Engineer: The target is a YjcQ family protein from Bacillota, possibly a single domain of it: MNRKRAMYALLREIERGNEPTFKDFGLTNEMFGEIVELAMNEKLIADAIVKRAGCGNKVIYVILSNAKITMRGLDYLEENSALKKAYKGVKEIISWIH

The starting design is an 83-residue minibinder: SPVPAADARRIRRTLRRVARGLDRAEALAAAGRKRATIRLAPRNFDVLERINNTYRDLDFPPDVQAELERLYDRIKNIMGAIQ

In silico complex, binder last:
């Protein structure tokens, strides 16, 4: 899975006001949660929810209903403008990142 | 250090209530009631987290630990079903 393309797609969909899911990315909850957490830790998005619990501290769920792109997230999209033409939207995420 | 026996009994009762709450959340998810499911399943997650926080320095009995793991898995599956 191409992590850079997955991050780009996540940010583009959040910028558009959409709520993508792990199924849109063809990812497990854990892999999707890791990408969302990275975006949050790098301050590219705010107000996403990733809940972990249990023995392995596994991702239990991700909620993006209040997620917002930040100014740093917008800068990230601009600095990665080479991906802009290649990204075709939510229905093409799986083929694009796998 | 083990969780005291009286607390363990109270925890088991609480876990049974959570299991019944997740029965309702599963029914809502199966009925396609996404918003209702998103409201109910996380409330049950929070109950489990409160138990873990309260007893974070103690050891749960093995049956309690196993039930906690099963309930977390149920929440994961419920939330995954509506996404």
């Amino acid at each position: 899975m191409n992590r850079k393309r997955a991050m780009y797609a996540l940010l583009r969909e959040i910028e558009r006001g959409n709520e993508p899911t792990f199924k849109d990315f063809g990812l497990t909850n854990e892999m999707f949660g890791e990408i969302v957490e990275l975006a949050m830790n790098e301050k590219l998005i705010a107000d996403a929810i990733v809940k972990r619990a249990g023995c392995g501290n596994k991702v239990i769920y991700v909620i993006l209903s209040n997620a917002k792109i930040t100014m740093r997230g917008l800068d990230y999209l601009e600095e990665n403008s080479a991906l802009k033409k290649a990204y075709k939207g939510v229905k093409e995420i799986i083929s694009w990142i796998h | 250090s083990p969780v005291p026996a009286a607390d363990a009994r109270r925890i088991r009762r609480t876990l049974r209530r959570v299991a019944r709450g997740l029965d309702r959340a599963e029914a809502l998810a199966a009925a396609g009631r996404k918003r209702a499911t998103i409201r109910l399943a996380p409330r049950n997650f929070d109950v489990l987290e409160r138990i873990n926080n309260t007893y974070r320095d103690l050891d749960f009995p093995p049956d309690v630990q196993a039930e906690l793991e099963r309930l977390y898995d149920r929440i994961k599956n419920i939330m995954g079903a509506i996404q």

How does it sit?

Analyst: All structures and binding outcomes here are computed, not measured. From the binder's second helix, P42 rests on target Y61, and F45 lies against target K51, A53, I60 and Y61, all strand residues. Along its third helix, E69 and Y72 cover the target's A53 to C55 stretch, while I75, K76 and M79 line target I60, Y61 and I63. At the tail, G80 and Q83 hydrogen-bond to target K23, and Q83 also reaches target T21, F22 and V62.

Engineer: Does the binder mutation P42V weaken or strengthen predicted binding?

Analyst: It strengthens it, so this variant becomes the working design. Valine meets target Y61 just as proline does, and may suit the helix or that ring better. Binder Y72 gains target I60, while I75 loses target Y61 and Q83 loses target T21 and F22.

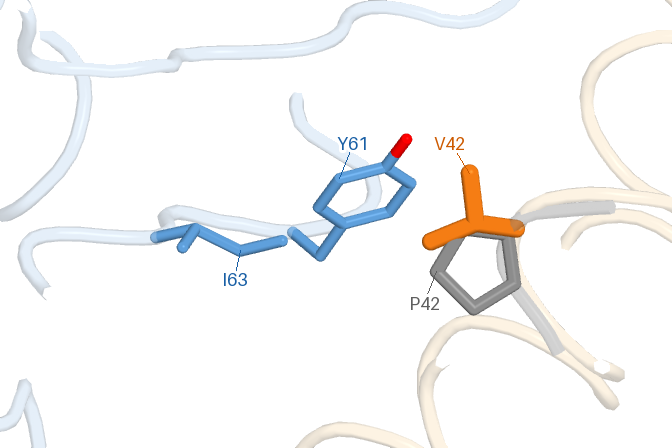
P42V near target Y61 and I63, with the old side chain gray, the new one orange and target residues blue. Only one of the repeated predictions is pictured each time, with dashes for its possible hydrogen bonds; some don't hold up in repeat predictions, and the text doesn't count them.

Engineer: Tell me whether the F45L variant gains or loses predicted affinity.

Analyst: It loses affinity. In the working design, the phenylalanine spans target K51, R52, I60 and Y61, whereas leucine keeps only K51. Binder M79 also lets go of target I63. Greasiness alone seems insufficient without the broad ring.

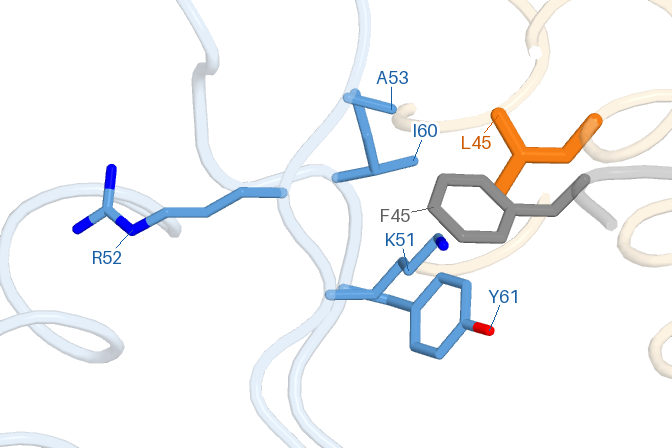
F45L with target K51, R52, A53, I60 and Y61.

Engineer: Claim: the F45D and N52G variant is a better predicted binder than the working design. Agree or disagree?

Analyst: Disagree; it is far worse. Aspartate forms a salt bridge with target K51 and a hydrogen bond to Y61, but abandons I60. Glycine gives up binder N52's contact with target G54. Burying a charge and loosening the helix could both be costly, and the two can't be separated here.

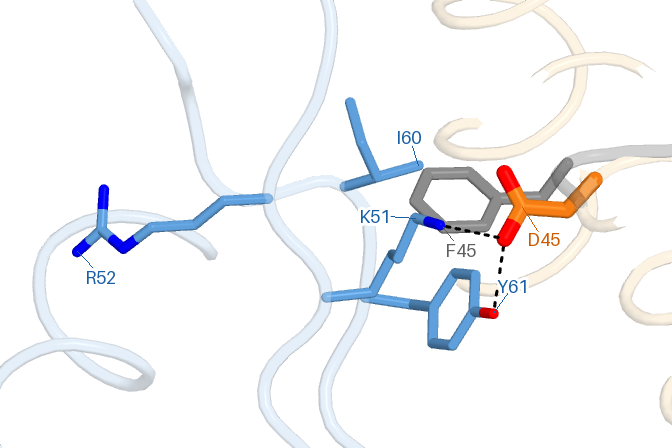
F45D with target K51, R52, I60 and Y61.

Engineer: Classify the predicted effect of N53L on affinity: enhancing, neutral or detrimental?

Analyst: Neutral, so it is not kept. Neither asparagine nor leucine at this second-helix position consistently reaches the target, so the added hydrophobic surface has no partner.

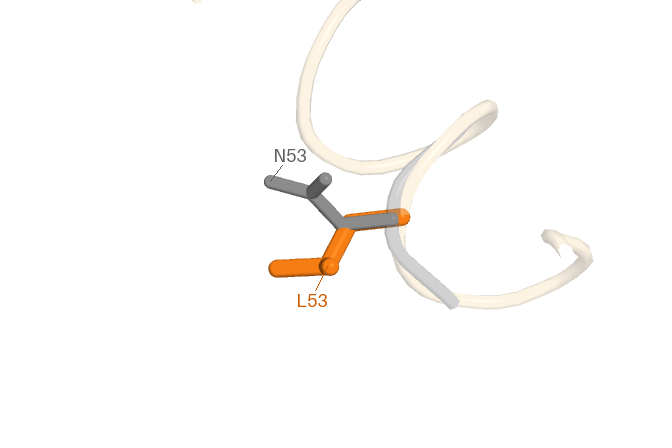
N53L, with no target residue close enough to draw.

Engineer: Is it true that E69D would leave predicted binding unaffected?

Analyst: Yes, essentially, and E69 stays. The glutamate only grazes target C55 in this design, while the shorter aspartate hydrogen-bonds to that residue's backbone. A bond to a loop may merely replace one to water.

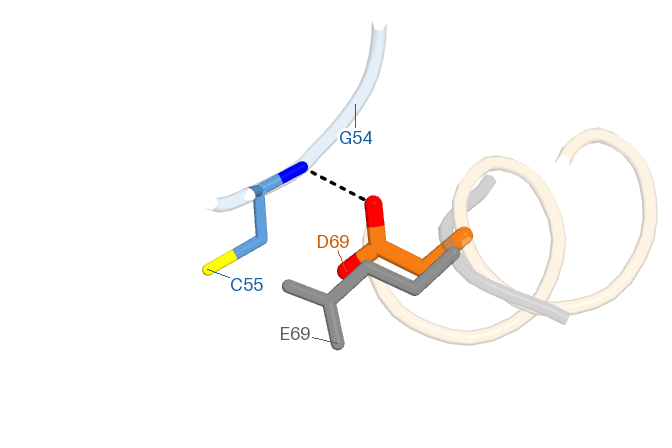
E69D with target G54 and C55.

Engineer: Do F45I and E49K together weaken or strengthen modelled binding?

Analyst: They weaken it greatly, and the binder has no reliable placement, so the new contacts are unknown. The mutations remove the ring over the target's strands and the glutamate that bonds to target G54's backbone. A lysine near target K51 might also be repelled.

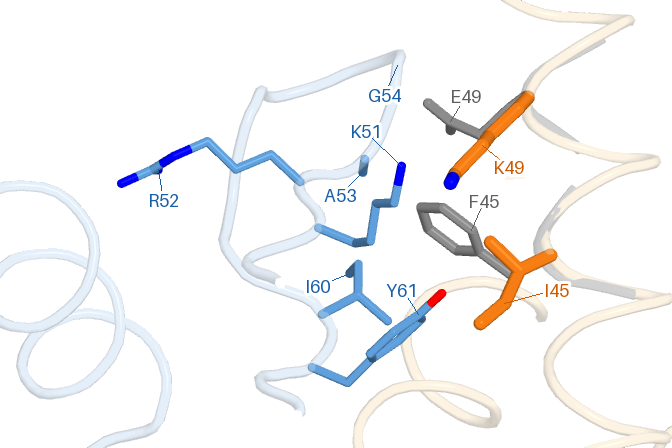
F45I and E49K laid onto the earlier design's pose, with target K51, G54, I60 and Y61.

Engineer: Tell me whether the K76I variant gains or loses computed affinity.

Analyst: It loses affinity. The binder's lysine lies against target I60, close to the like charge of target K58. Isoleucine removes that charge and touches both residues, and binder Q65 picks up target C55. That looks favorable, so the contacts don't explain the loss.

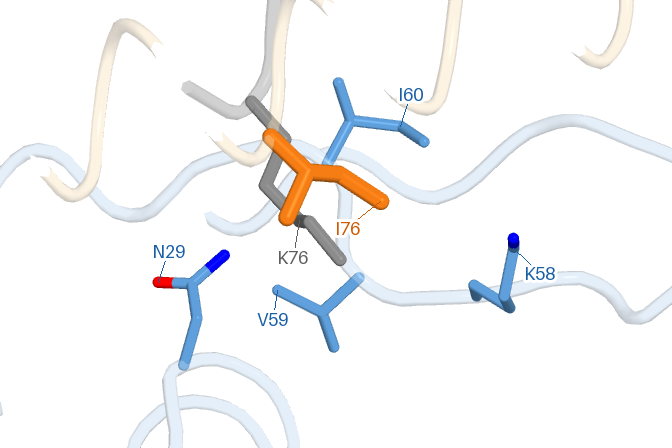
K76I with target N29, K58, V59 and I60.

Engineer: Claim: the V47K and N52D variant is predicted to bind better than the working design. Agree or disagree?

Analyst: Agree, and both mutations join P42V in the working design. Binder position 47 stays clear of the target either way, and D52 drops the asparagine's contact with target G54. However, binder E49 now forms a salt bridge with target K51. The benefit may be indirect, and neither mutation can be credited alone.

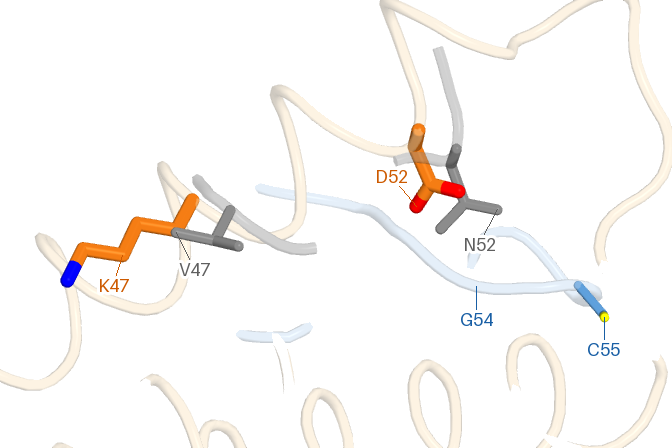
N52D and V47K with target G54 and C55.

Engineer: Classify A81L by its predicted effect: enhancing, neutral or detrimental?

Analyst: Neutral, so alanine remains. At the end of the third helix, A81 hydrogen-bonds through its backbone to target K23, which the leucine only brushes. Binder Q83 regains target T21, with no evident net benefit.

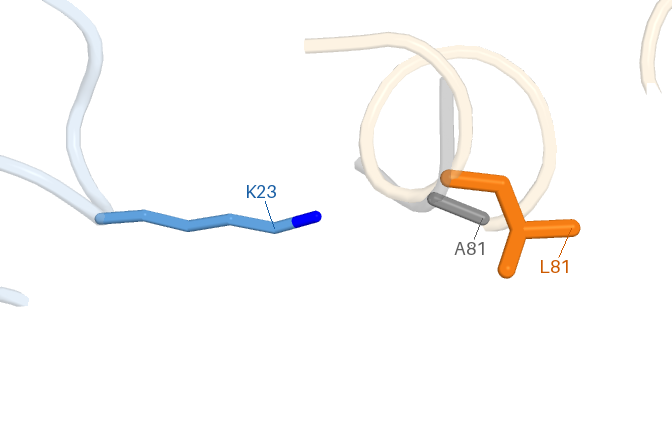
A81L with target K23.

Engineer: Is it true that G80P would leave modelled binding unaffected?

Analyst: No, it would drop sharply. Proline keeps glycine's backbone bond to target K23 and adds contact with target F22, so the contacts don't account for it. Proline has no amide hydrogen and a constrained backbone, and probably strains the end of the helix.

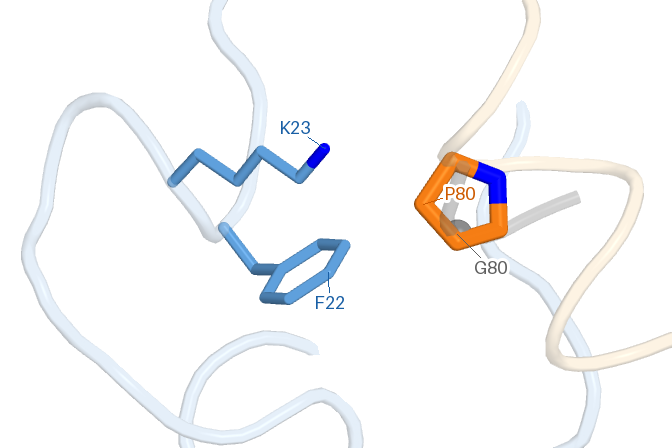
G80P with target F22 and K23.

Engineer: Do F45A and E69R weaken or strengthen predicted binding?

Analyst: They weaken it. F45 now covers target K51, A53, I60 and Y61, but alanine only skims Y61. E69 lies against target G54 and C55 and bonds to the C55 backbone, all of which arginine gives up. A new salt bridge from binder D46 to target K51 apparently can't offset the combined losses.

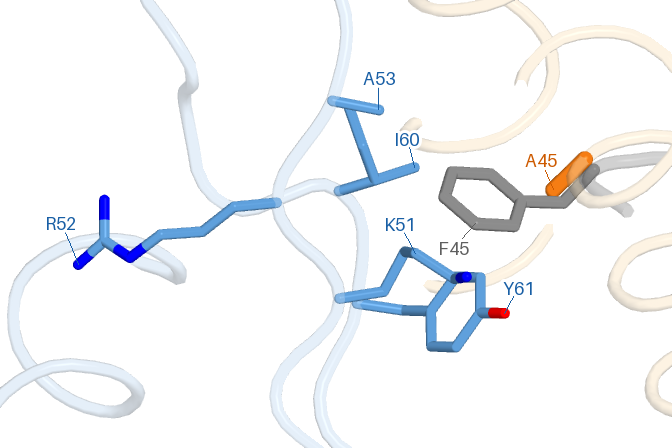
F45A with target K51, R52, A53, I60 and Y61.

Engineer: Tell me whether the F45V and Q83V variant gains or loses expected affinity.

Analyst: It loses affinity. V45 holds target K51 and Y61 but falls short of A53 and I60. At the tail, V83 trades glutamine's hydrogen bond to the target V62 backbone for contact with target T21, F22 and K23. The missing ring is a plausible cause, though either mutation could contribute.

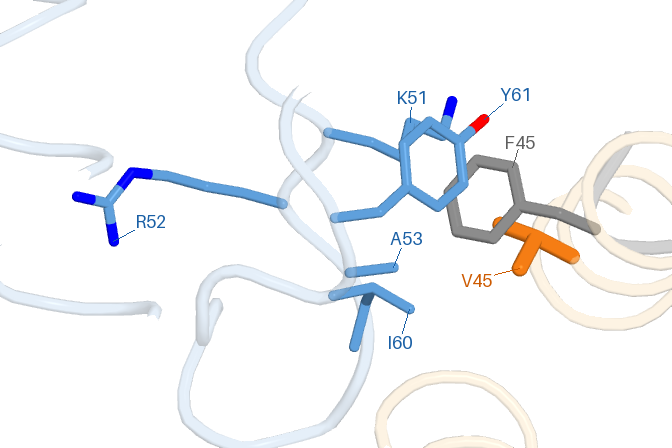
F45V with target K51, R52, A53, I60 and Y61.

Engineer: Claim: the I75P variant is a better predicted binder than the working design. Agree or disagree?

Analyst: Disagree; it is far worse, and no trustworthy arrangement of the complex emerges. The isoleucine presses against target I60 from within the third helix. Proline there probably disrupts the helix carrying much of the interface, besides removing that hydrophobic side chain.

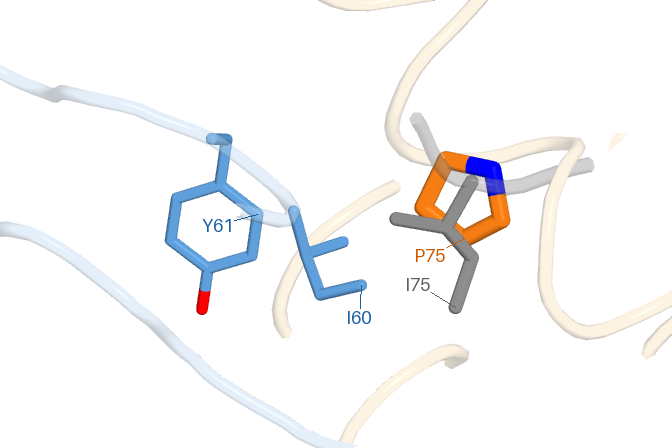
I75P with target I60 and Y61.

Engineer: Classify the predicted effect of G80A with A81E: enhancing, neutral or detrimental?

Analyst: Neutral, so neither is carried forward. A80 keeps the backbone bond to target K23 and adds contact with F22, while E81 loses its backbone bond and hardly meets K23. Alanine makes the same contacts as proline at 80, which suggests proline's trouble lies in its backbone.

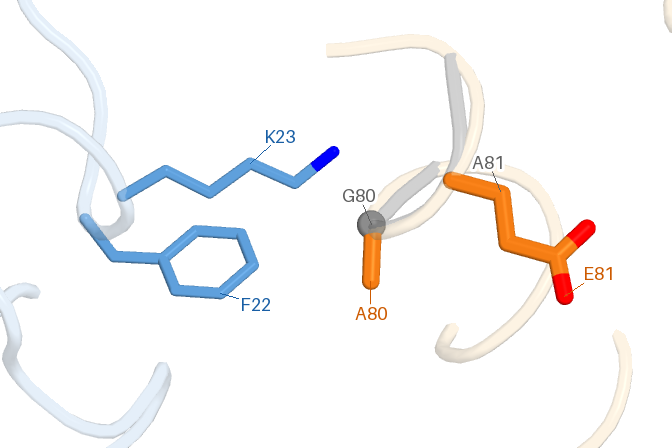
G80A and A81E with target F22 and K23.

Engineer: Is it true that F45H would leave computed binding unaffected?

Analyst: No, it would drop. Histidine preserves contact with target K51, I60 and Y61, missing only A53. Its ring is smaller and more polar than phenylalanine's, so it likely makes a poorer cover for this hydrophobic surface.

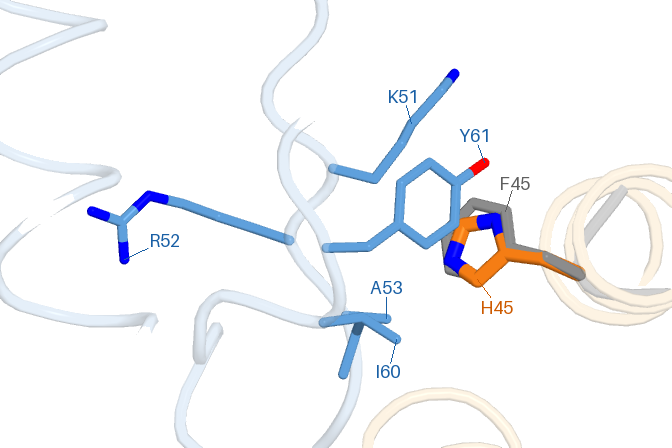
F45H with target K51, R52, A53, I60 and Y61.

Engineer: Does A81D weaken or strengthen predicted binding?

Analyst: Neither; it's steady, and alanine stays. Aspartate makes the same backbone bond to target K23 and forms no salt bridge with it. The side chain at binder position 81 seems to matter little.

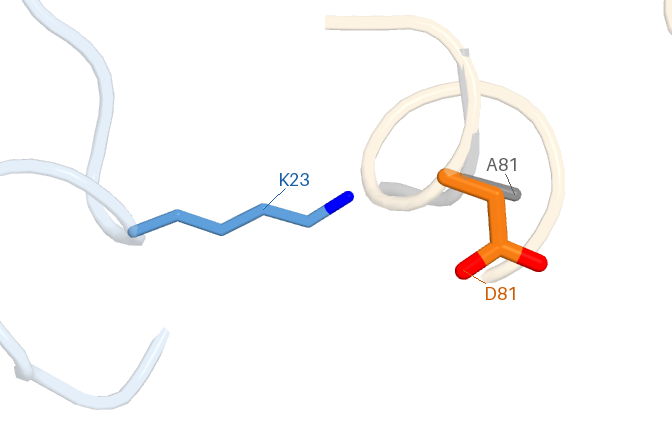
A81D with target K23.

Engineer: Tell me whether the F45V and E49W variant gains or loses modelled affinity.

Analyst: It loses affinity. Valine again misses target A53 and I60, and tryptophan leans on target K51 where glutamate forms a salt bridge. An aromatic ring one helical turn along evidently doesn't make up for what the pair removes.

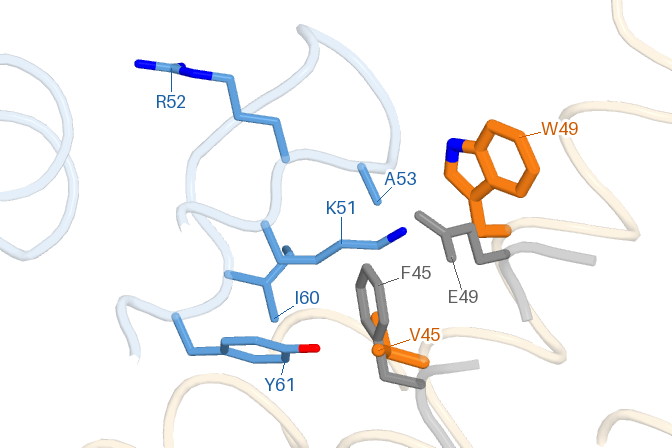
F45V and E49W with target K51, A53, I60 and Y61.

Engineer: Claim: with K47 and D52 in place, E69D gives a better predicted binder than the working design. Agree or disagree?

Analyst: Disagree; it's about equal, so glutamate remains. Aspartate keeps the hydrogen bond to the target C55 backbone but not the glutamate's snug fit against G54 and C55. Either acid appears to serve.

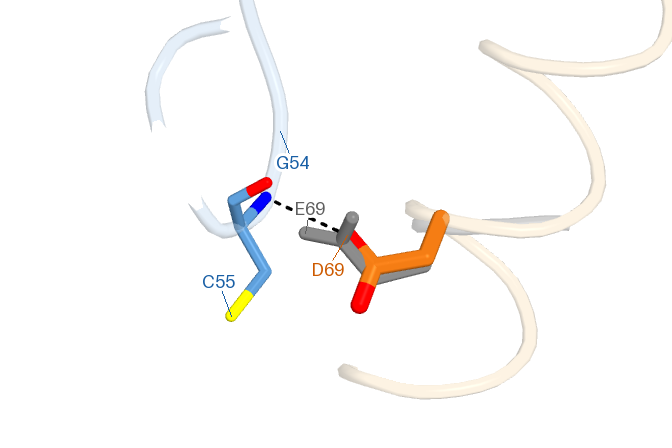
E69D with target G54 and C55.

Engineer: Which design comes out best overall?

Analyst: The one carrying P42V, V47K and N52D, which has a confidently modelled interface and is predicted to bind far better than the start: SPVPAADARRIRRTLRRVARGLDRAEALAAAGRKRATIRLAVRNFDKLERIDNTYRDLDFPPDVQAELERLYDRIKNIMGAIQ

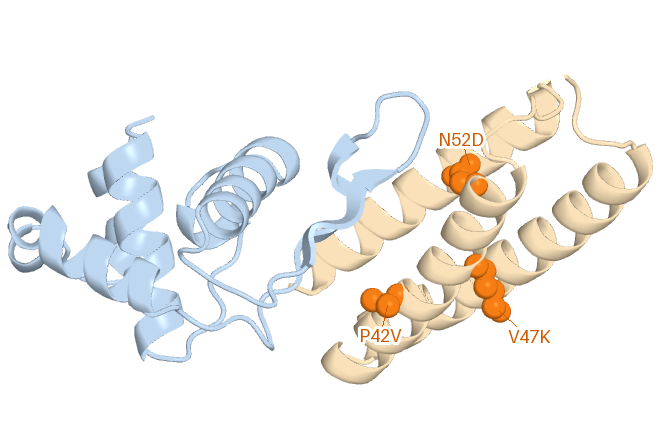
The whole final complex, target pale blue and binder pale orange, with side chains that differ from the start as orange spheres.

Engineer: What does this target want from a binder?

Analyst: The predictions favor hydrophobic cover over the target's strands, especially I60 and Y61. Binder F45 is central: every variant replacing it fares worse, including leucine and histidine alone. Around it, valine is preferred to proline at 42, and Y72, I75 and M79 extend the cover, though Y72 and M79 are untested. Lysine is preferred to isoleucine at 76.

At the edges, the favored design has E49 paired with target K51, an acid at 69 bonding to the target C55 backbone, and a tail that hydrogen-bonds to target K23 and V62. K47 and D52 help as a pair without lasting contact of their own, while binder positions 53 and 81 tolerate the changes tried. The predictions argue against a smaller or polar residue at 45, against proline at 75 or 80, and against assuming that an extra contact means tighter binding.